Researcher: An arginine on a strand of the large ribosomal subunit protein bL17 sits in our nanobody's site, along with helices and loops.

The target sequence: MRHRIAHRKLNMPVSHRKALLKSLACSLFINKRIKTSLARAKEAQKIIERIITISKKDDTASRRLAFSYLQSKEAVKALYSEELNPVRERNGGYTRIVKIGPRKGDGAEMAVLELVF

The starting nanobody: QVQLQESGGGLVQAGGSLRLSCAASGYDFSFEYMGWYRQAPGKEREFVAAIYLYGVTDYADSVKGRFTISRDNAKNTVYLQMNSLKPEDTAVYYCAAAEYPDDPYGYWGQGTQVTVSS

Modelled complex:
Amino acid sequence: MRHRIAHRKLNMPVSHRKALLKSLACSLFINKRIKTSLARAKEAQKIIERIITISKKDDTASRRLAFSYLQSKEAVKALYSEELNPVRERNGGYTRIVKIGPRKGDGAEMAVLELVF
Amino acid sequence: QVQLQESGGGLVQAGGSLRLSCAASGYDFSFEYMGWYRQAPGKEREFVAAIYLYGVTDYADSVKGRFTISRDNAKNTVYLQMNSLKPEDTAVYYCAAAEYPDDPYGYWGQGTQVTVSS
């Protein structure tokens, strides 16, 4: 019997929201844009802009603090990369949210959260 | 179509170790969420561990320090290293995956039996 694709509820753990927001931040710094629900994009945006503010100084203390939020070496490397210099040089307004309509399944309003270069 | 296939289950003595694998096929991108759940006879399926695309992890309290989740994004494969196994870890272990990090729906595998004897 072939495996049946079961598009069923995942029963996410209580801690899922915290892990989710951390993961969204990592994905943003690595990919420069992400898709998620509008509600999660707004929540992640607050954390992400805090992390960008931290990254304006590149020293050991700032990298350790950024890592405590991201828990990903790849994401911290991306955050401090030359490619993201234009984002870090801004005086606020580091990200934007663009609505893109509802998703399948639960019909949640979806958005793109992206870095502003 | 997306398929998830678990492997690595079996019979093991208490205190022993097992390593589960779950390979995803039929999906061209890495899943944002991959996780392990388990179901003992007569019980509800419960969360065990999860790993997100860039290495964020989460564990049920009952397995912290004993189980380690990891993933190989190039292979669309998630692993569960289970150490210091106890009889209460006996269950069918299911792999799950989701395309979006906040998607309440996703894909499930068929399960692999883990039996821990006293």
């Amino acid at each position: 019997m072939r495996h049946r694709i079961a598009h069923r509820k995942l029963n996410m753990p209580v801690s899922h929201r915290k892990a989710l927001l951390k993961s969204l931040a990592c994905s943003l710094f690595i990919n420069k844009r992400i898709k998620t629900s509008l509600a999660r994009a707004k929540e992640a945006q607050k954390i992400i802009e805090r992390i960008i503010t931290i990254s304006k100084k590149d020293d050991t203390a700032s990298r350790r603090l950024a890592f405590s939020y991201l828990q990903s070496k790849e994401a911290v490397k991306a955050l401090y990369s030359e490619e993201l210099n234009p984002v870090r040089e801004r005086n606020g307004g580091y990200t934007r949210i663009v609505k893109i309509g509802p998703r399948k399944g639960d019909g949640a309003e979806m958005a793109v959260l992206e870095l502003v270069f | 179509q997306v398929q998830l296939q678990e492997s690595g289950g079996g019979l093991v003595q208490a205190g022993g170790s097992l390593r589960l694998s779950c390979a995803a096929s039929g999906y061209d991108f890495s899943f944002e969420y991959m996780g392990w759940y388990r179901q003992a006879p007569g019980k509800e399926r419960e969360f065990v561990a999860a790993i997100y695309l860039y290495g964020v992890t989460d564990y049920a309290d009952s397995v912290k320090g004993r189980f380690t989740i990891s993933r190989d994004n190039a292979k669309n494969t998630v692993y569960l290293q289970m150490n210091s196994l106890k009889p209460e870890d006996t269950a069918v272990y299911y792999c799950a995956a989701a395309e979006y990090p906040d998607d309440p729906y996703g894909y499930w595998g068929q399960g692999t039996q883990v039996t821990v004897s006293s």

Modeller: All the structures and binding effects here are computed, not measured. Numbering is sequential along each chain. Changes are always in the nanobody, and the residues they contact are the target's. That arginine, R103, starts in a salt bridge with the nanobody's D102.

Researcher: What does Y100->K/D102->N/Y105->T do in CDR3?

Modeller: It scores far below the start, with no reliable pose. Y100 lay against M110, Y105 against H7, R8 and K9, and D102 also hydrogen-bonded to T36 and S37. Asparagine cannot form a salt bridge, but no single change can be blamed.

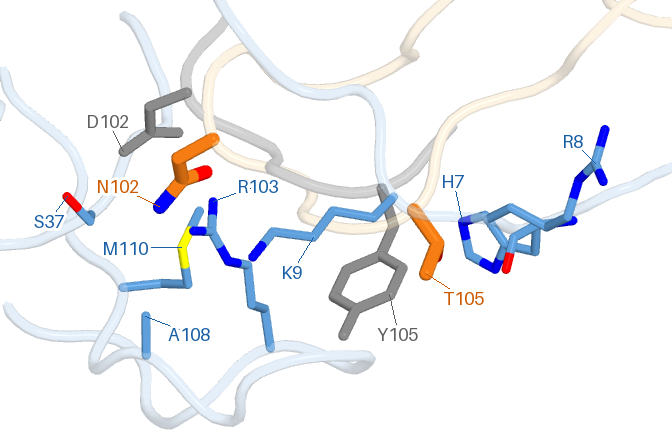
D102->N and Y105->T on the earlier pose near target R8 and R103, with old side chains gray, new ones orange and target residues blue. Only one of the repeated predictions is pictured each time, with dashes for its possible hydrogen bonds; a bond that most other predictions lack is treated as absent in the text.

Researcher: And Y54->F, in CDR2?

Modeller: The predicted effect is about neutral, so the start stays. Phenylalanine loses tyrosine's hydrogen bond to N31 but still touches S27, I30 and N31, suggesting the hydroxyl adds little.

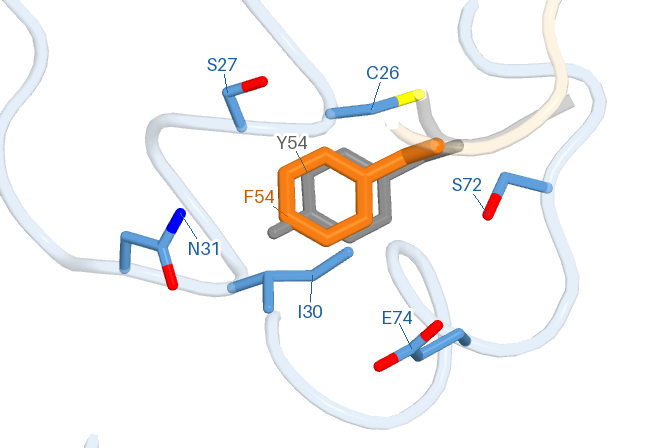
Y54->F beside target S27, I30 and N31.

Researcher: What about Y54->V?

Modeller: It scores above the start and becomes the running best. Valine gives up I30, N31, S72 and E74, settling against S23, C26 and S27. A compact side chain may let the loop sit better on this helix.

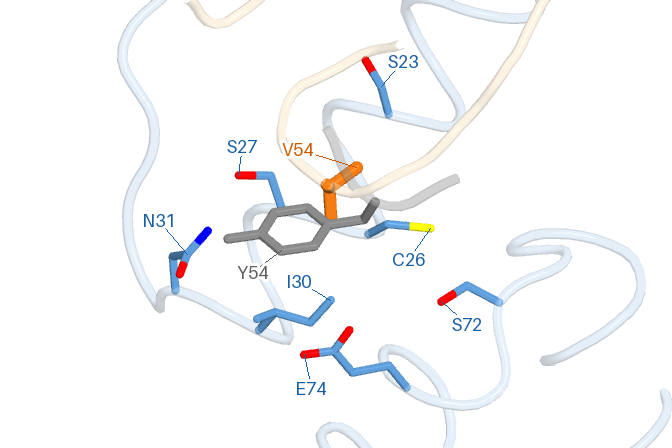
Y54->V with target S23, C26 and S27.

Researcher: Does A98->S, in CDR3, matter?

Modeller: It scores level with the running best and is not kept. Either residue only grazes L10. Elsewhere, the nanobody's Y33 gains a hydrogen bond to H16 while its D58 loses one to S15.

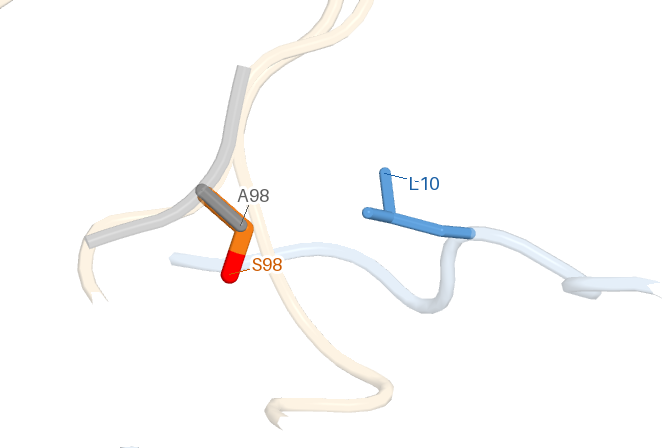
A98->S near target L10.

Researcher: How does Y105->D fare?

Modeller: The modelled interaction gets much weaker. Tyrosine covered H7, R8, K9, G105 and D106. Aspartate keeps just D106, bonding to its backbone but bringing like charges together. Lost packing and repulsion probably both hurt.

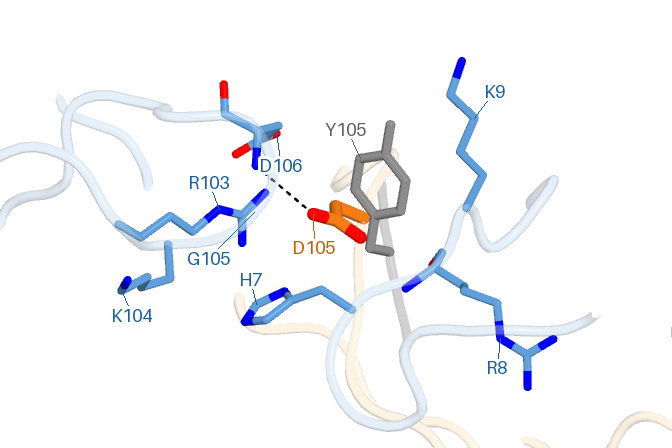
Y105->D among target R8, K9 and D106.

Researcher: Suppose it comes as V54->F/V56->I/Y105->D?

Modeller: That variant is far less likely to bind, by the model. F54 moves from S23 toward I30 and E74, and I56 keeps A19 and K22 but loses S23. D105 forms a salt bridge with K9, which evidently cannot rescue the combination.

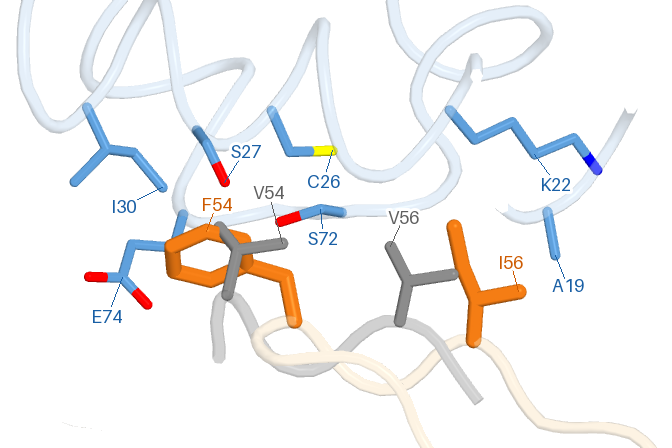
V54->F and V56->I along target A19, K22, C26 and I30.

Researcher: What happens with Y100->S?

Modeller: The predicted effect is strongly negative, and no dependable pose emerges. Tyrosine rested on K35, R103 and M110. Serine is presumably too small to cover those long side chains.

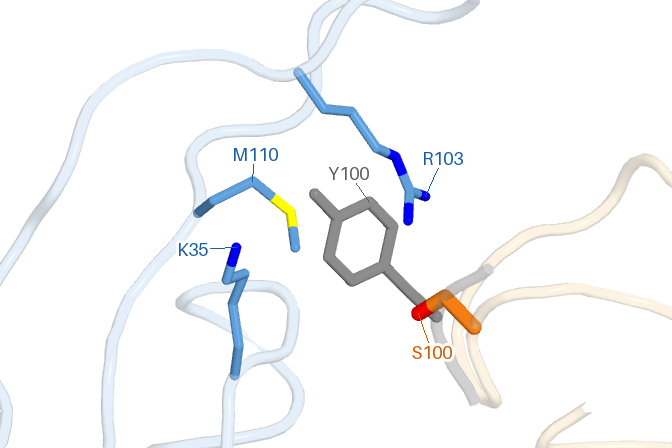
Y100->S facing target K35, R103 and M110.

Researcher: And V56->Q, in CDR2?

Modeller: It scores far below the running best. Valine touched A19, K22 and S23, and glutamine loses A19. A long polar side chain seems a poor match for that small hydrophobic spot.

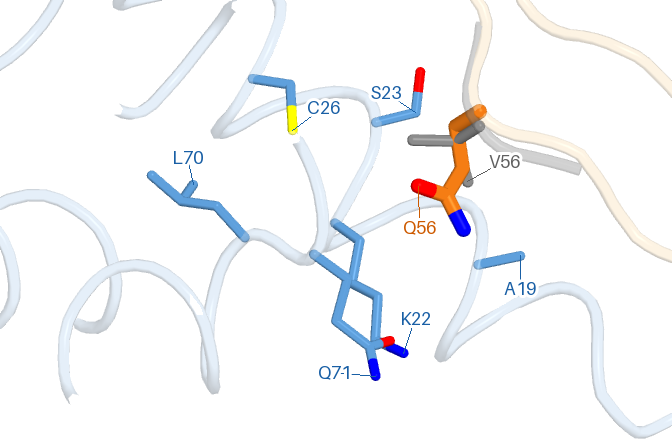
V56->Q near target A19, K22 and S23.

Researcher: What comes of Y52->W/P104->Y/Y105->H, across CDR2 and CDR3?

Modeller: The modelled interaction gets stronger, making this the running best. W52 adds H16 to tyrosine's contacts with A19, L20 and S23. Y104 keeps the backbone hydrogen bond to L10 and trades D106 for M12. H105 retains R8, K9 and D106. Added aromatic packing may help, though this variant cannot apportion the credit.

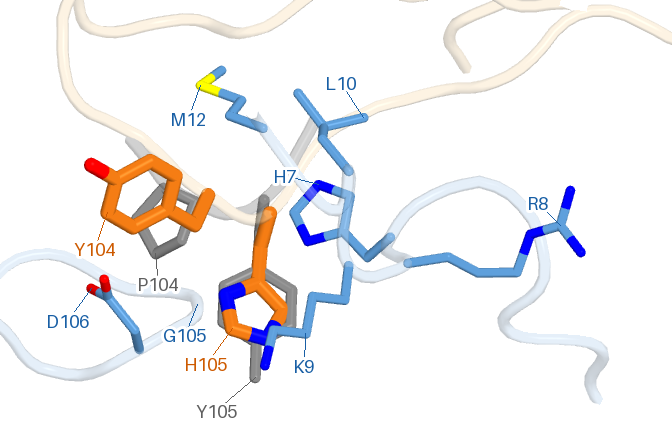
P104->Y and Y105->H with target R8, K9, L10 and M12.

Researcher: From there, V54->Q/A97->Y/D102->T?

Modeller: It is much less likely to bind, by the model, and its placement is uncertain. V54 touched S23 and C26, while A97 only brushed L10. Threonine removes D102's charge opposite R103, a plausible cause, but the other changes could matter too.

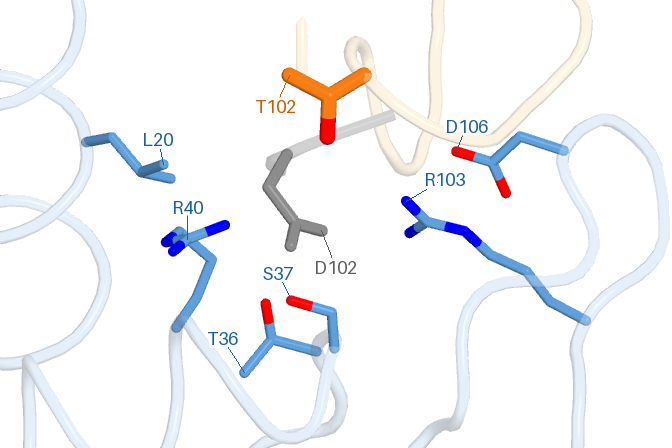
D102->T on the earlier pose, near target T36, S37 and R103.

Researcher: How about W52->F/Y104->P/H105->D?

Modeller: This scores far below the running best, without a trustworthy pose. It shrinks the ring on H16 and L20, removes the ring on M12, and restores an aspartate where histidine touched the acidic D106. Any of these could contribute.

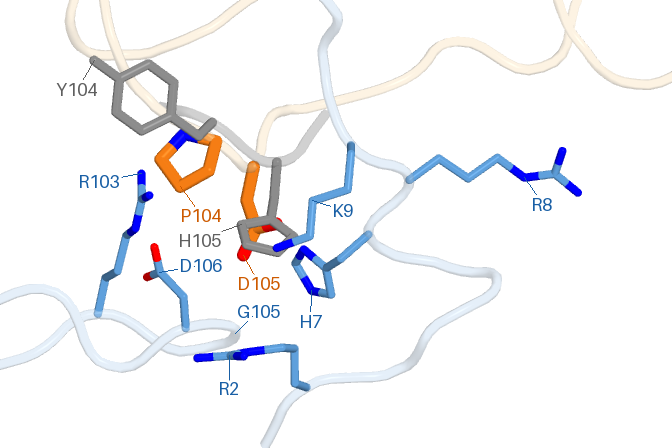
H105->D and Y104->P near target R8, K9 and D106.

Researcher: And W52->Y alone?

Modeller: The modelled interaction gets far weaker. Tyrosine touches the same H16, A19, L20 and S23, and even hydrogen-bonds to H16. However, the nanobody's Y33, F47 and D58 lose interactions with that histidine. Tryptophan matters in this design, perhaps because its broader ring supports that arrangement.

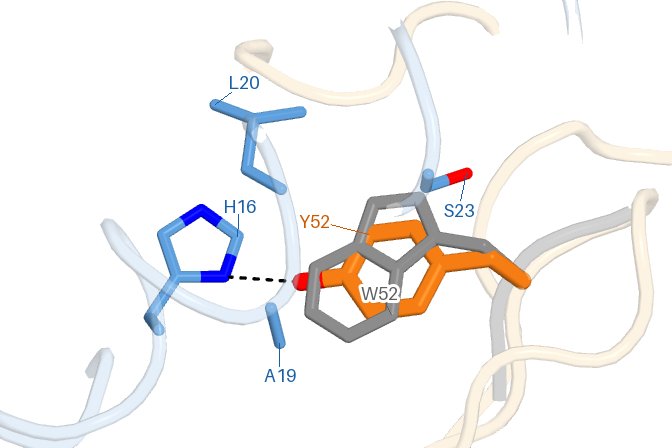
W52->Y against target H16, A19, L20 and S23.

Researcher: What does V56->L give?

Modeller: A large negative predicted effect. Like glutamine, leucine keeps K22 and S23 but loses A19, and the nanobody's D58 loses A19 too. Since leucine is hydrophobic, valine's short, branched shape seems to count as well.

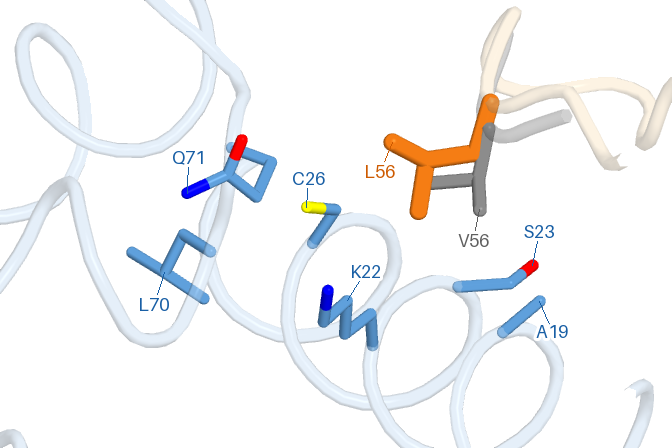
V56->L beside target A19, K22 and S23.

Researcher: What about P101->F/D102->I/D103->S, in CDR3?

Modeller: It scores far below the running best, and no convincing pose is found. P101 sat on L20 and L24, and the nanobody's D103 touched the target's R103. Removing both acids beside that arginine may be costly, as may replacing the rigid proline.

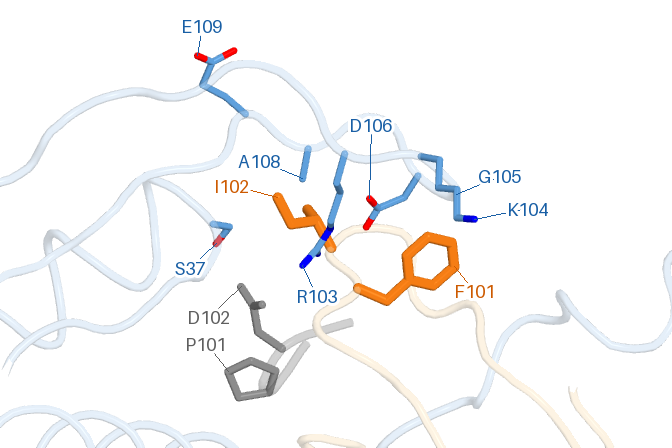
D102->I and P101->F on the earlier pose, near target S37 and R103.

Researcher: What if V54->Y restores the original residue?

Modeller: Binding becomes much less likely, by the model. Tyrosine regains its hydrogen bond to N31 and touches S27 and I30, but abandons S23 and C26. Valine's closer fit apparently outweighs that bond.

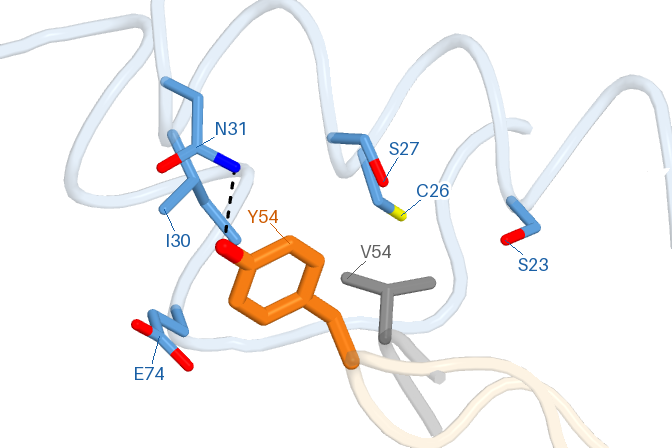
V54->Y with target S23, C26, I30 and N31.

Researcher: And A98->S on the current running best?

Modeller: Here the predicted effect is positive, and the change is kept. Alanine grazed L10 and M12, while serine has no consistent contact, so direct contacts don't explain the gain. The pose shifts, bringing the nanobody's framework residues Y37 and F47 onto M12 as its Y33 leaves. The effect may be indirect, and it depends on the surrounding sequence.

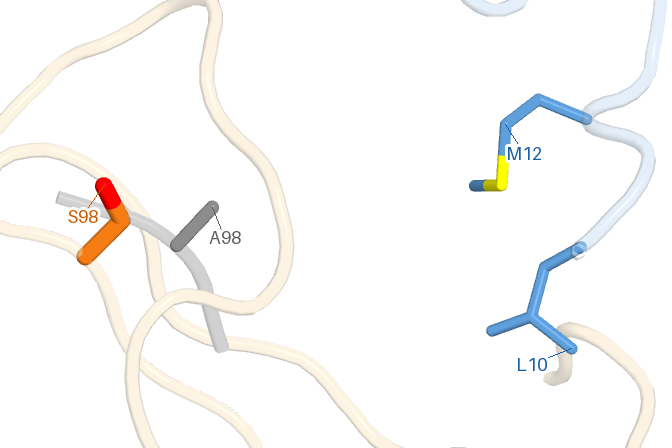
A98->S near target L10 and M12.

Researcher: How does Y104->Q compare?

Modeller: It scores below the running best. Tyrosine lay against M12 and H16. Glutamine keeps M12 and gains hydrogen bonds involving L10, M12 and D106, but loses H16. The pose shifts, taking the nanobody's Y37 and F47 off M12. The new bonds apparently don't repay the lost packing.

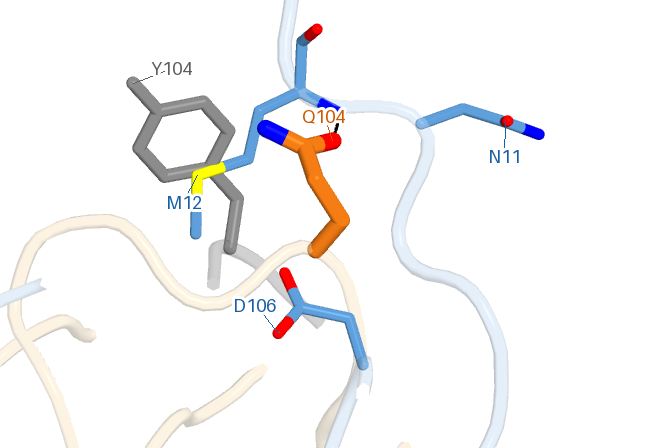
Y104->Q near target M12 and D106, with the old nanobody laid onto the new pose.

Researcher: Which design is best overall?

Modeller: The one carrying Y52->W/Y54->V/A98->S/P104->Y/Y105->H. It scores far above the start, with a confidently predicted interface.

Its sequence: QVQLQESGGGLVQAGGSLRLSCAASGYDFSFEYMGWYRQAPGKEREFVAAIWLVGVTDYADSVKGRFTISRDNAKNTVYLQMNSLKPEDTAVYYCAASEYPDDYHGYWGQGTQVTVSS

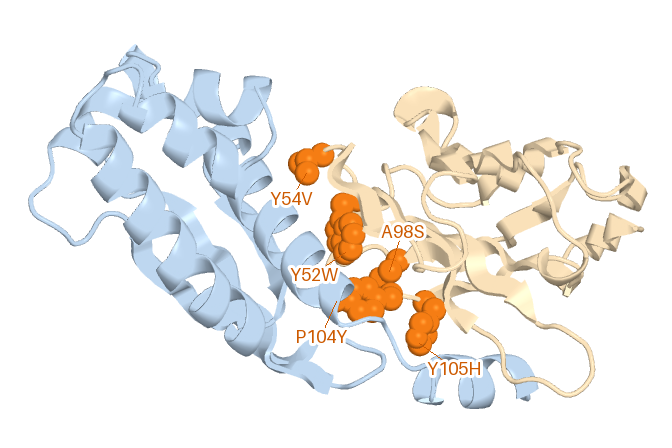
The final complex, with the target pale blue, the nanobody pale orange and side chains that differ from the start as orange spheres.

Researcher: So what does this target want from a binder?

Modeller: Along the target's helix from H16 to S27, the predictions favor tryptophan at nanobody position 52 and compact valines at 54 and 56. They favor aromatic cover from the nanobody's Y100 on the target's R103 and M110, and from its Y104 on M12 and H16. Serine at 98 helps only in the later setting.

They also favor keeping the nanobody's D102, which pairs with R103 and bonds to T36 and S37, although it is never changed alone. On these predictions, avoid longer side chains at 54 and 56, serine at 100, aspartate at 105, and trading well-fitted packing for extra hydrogen bonds.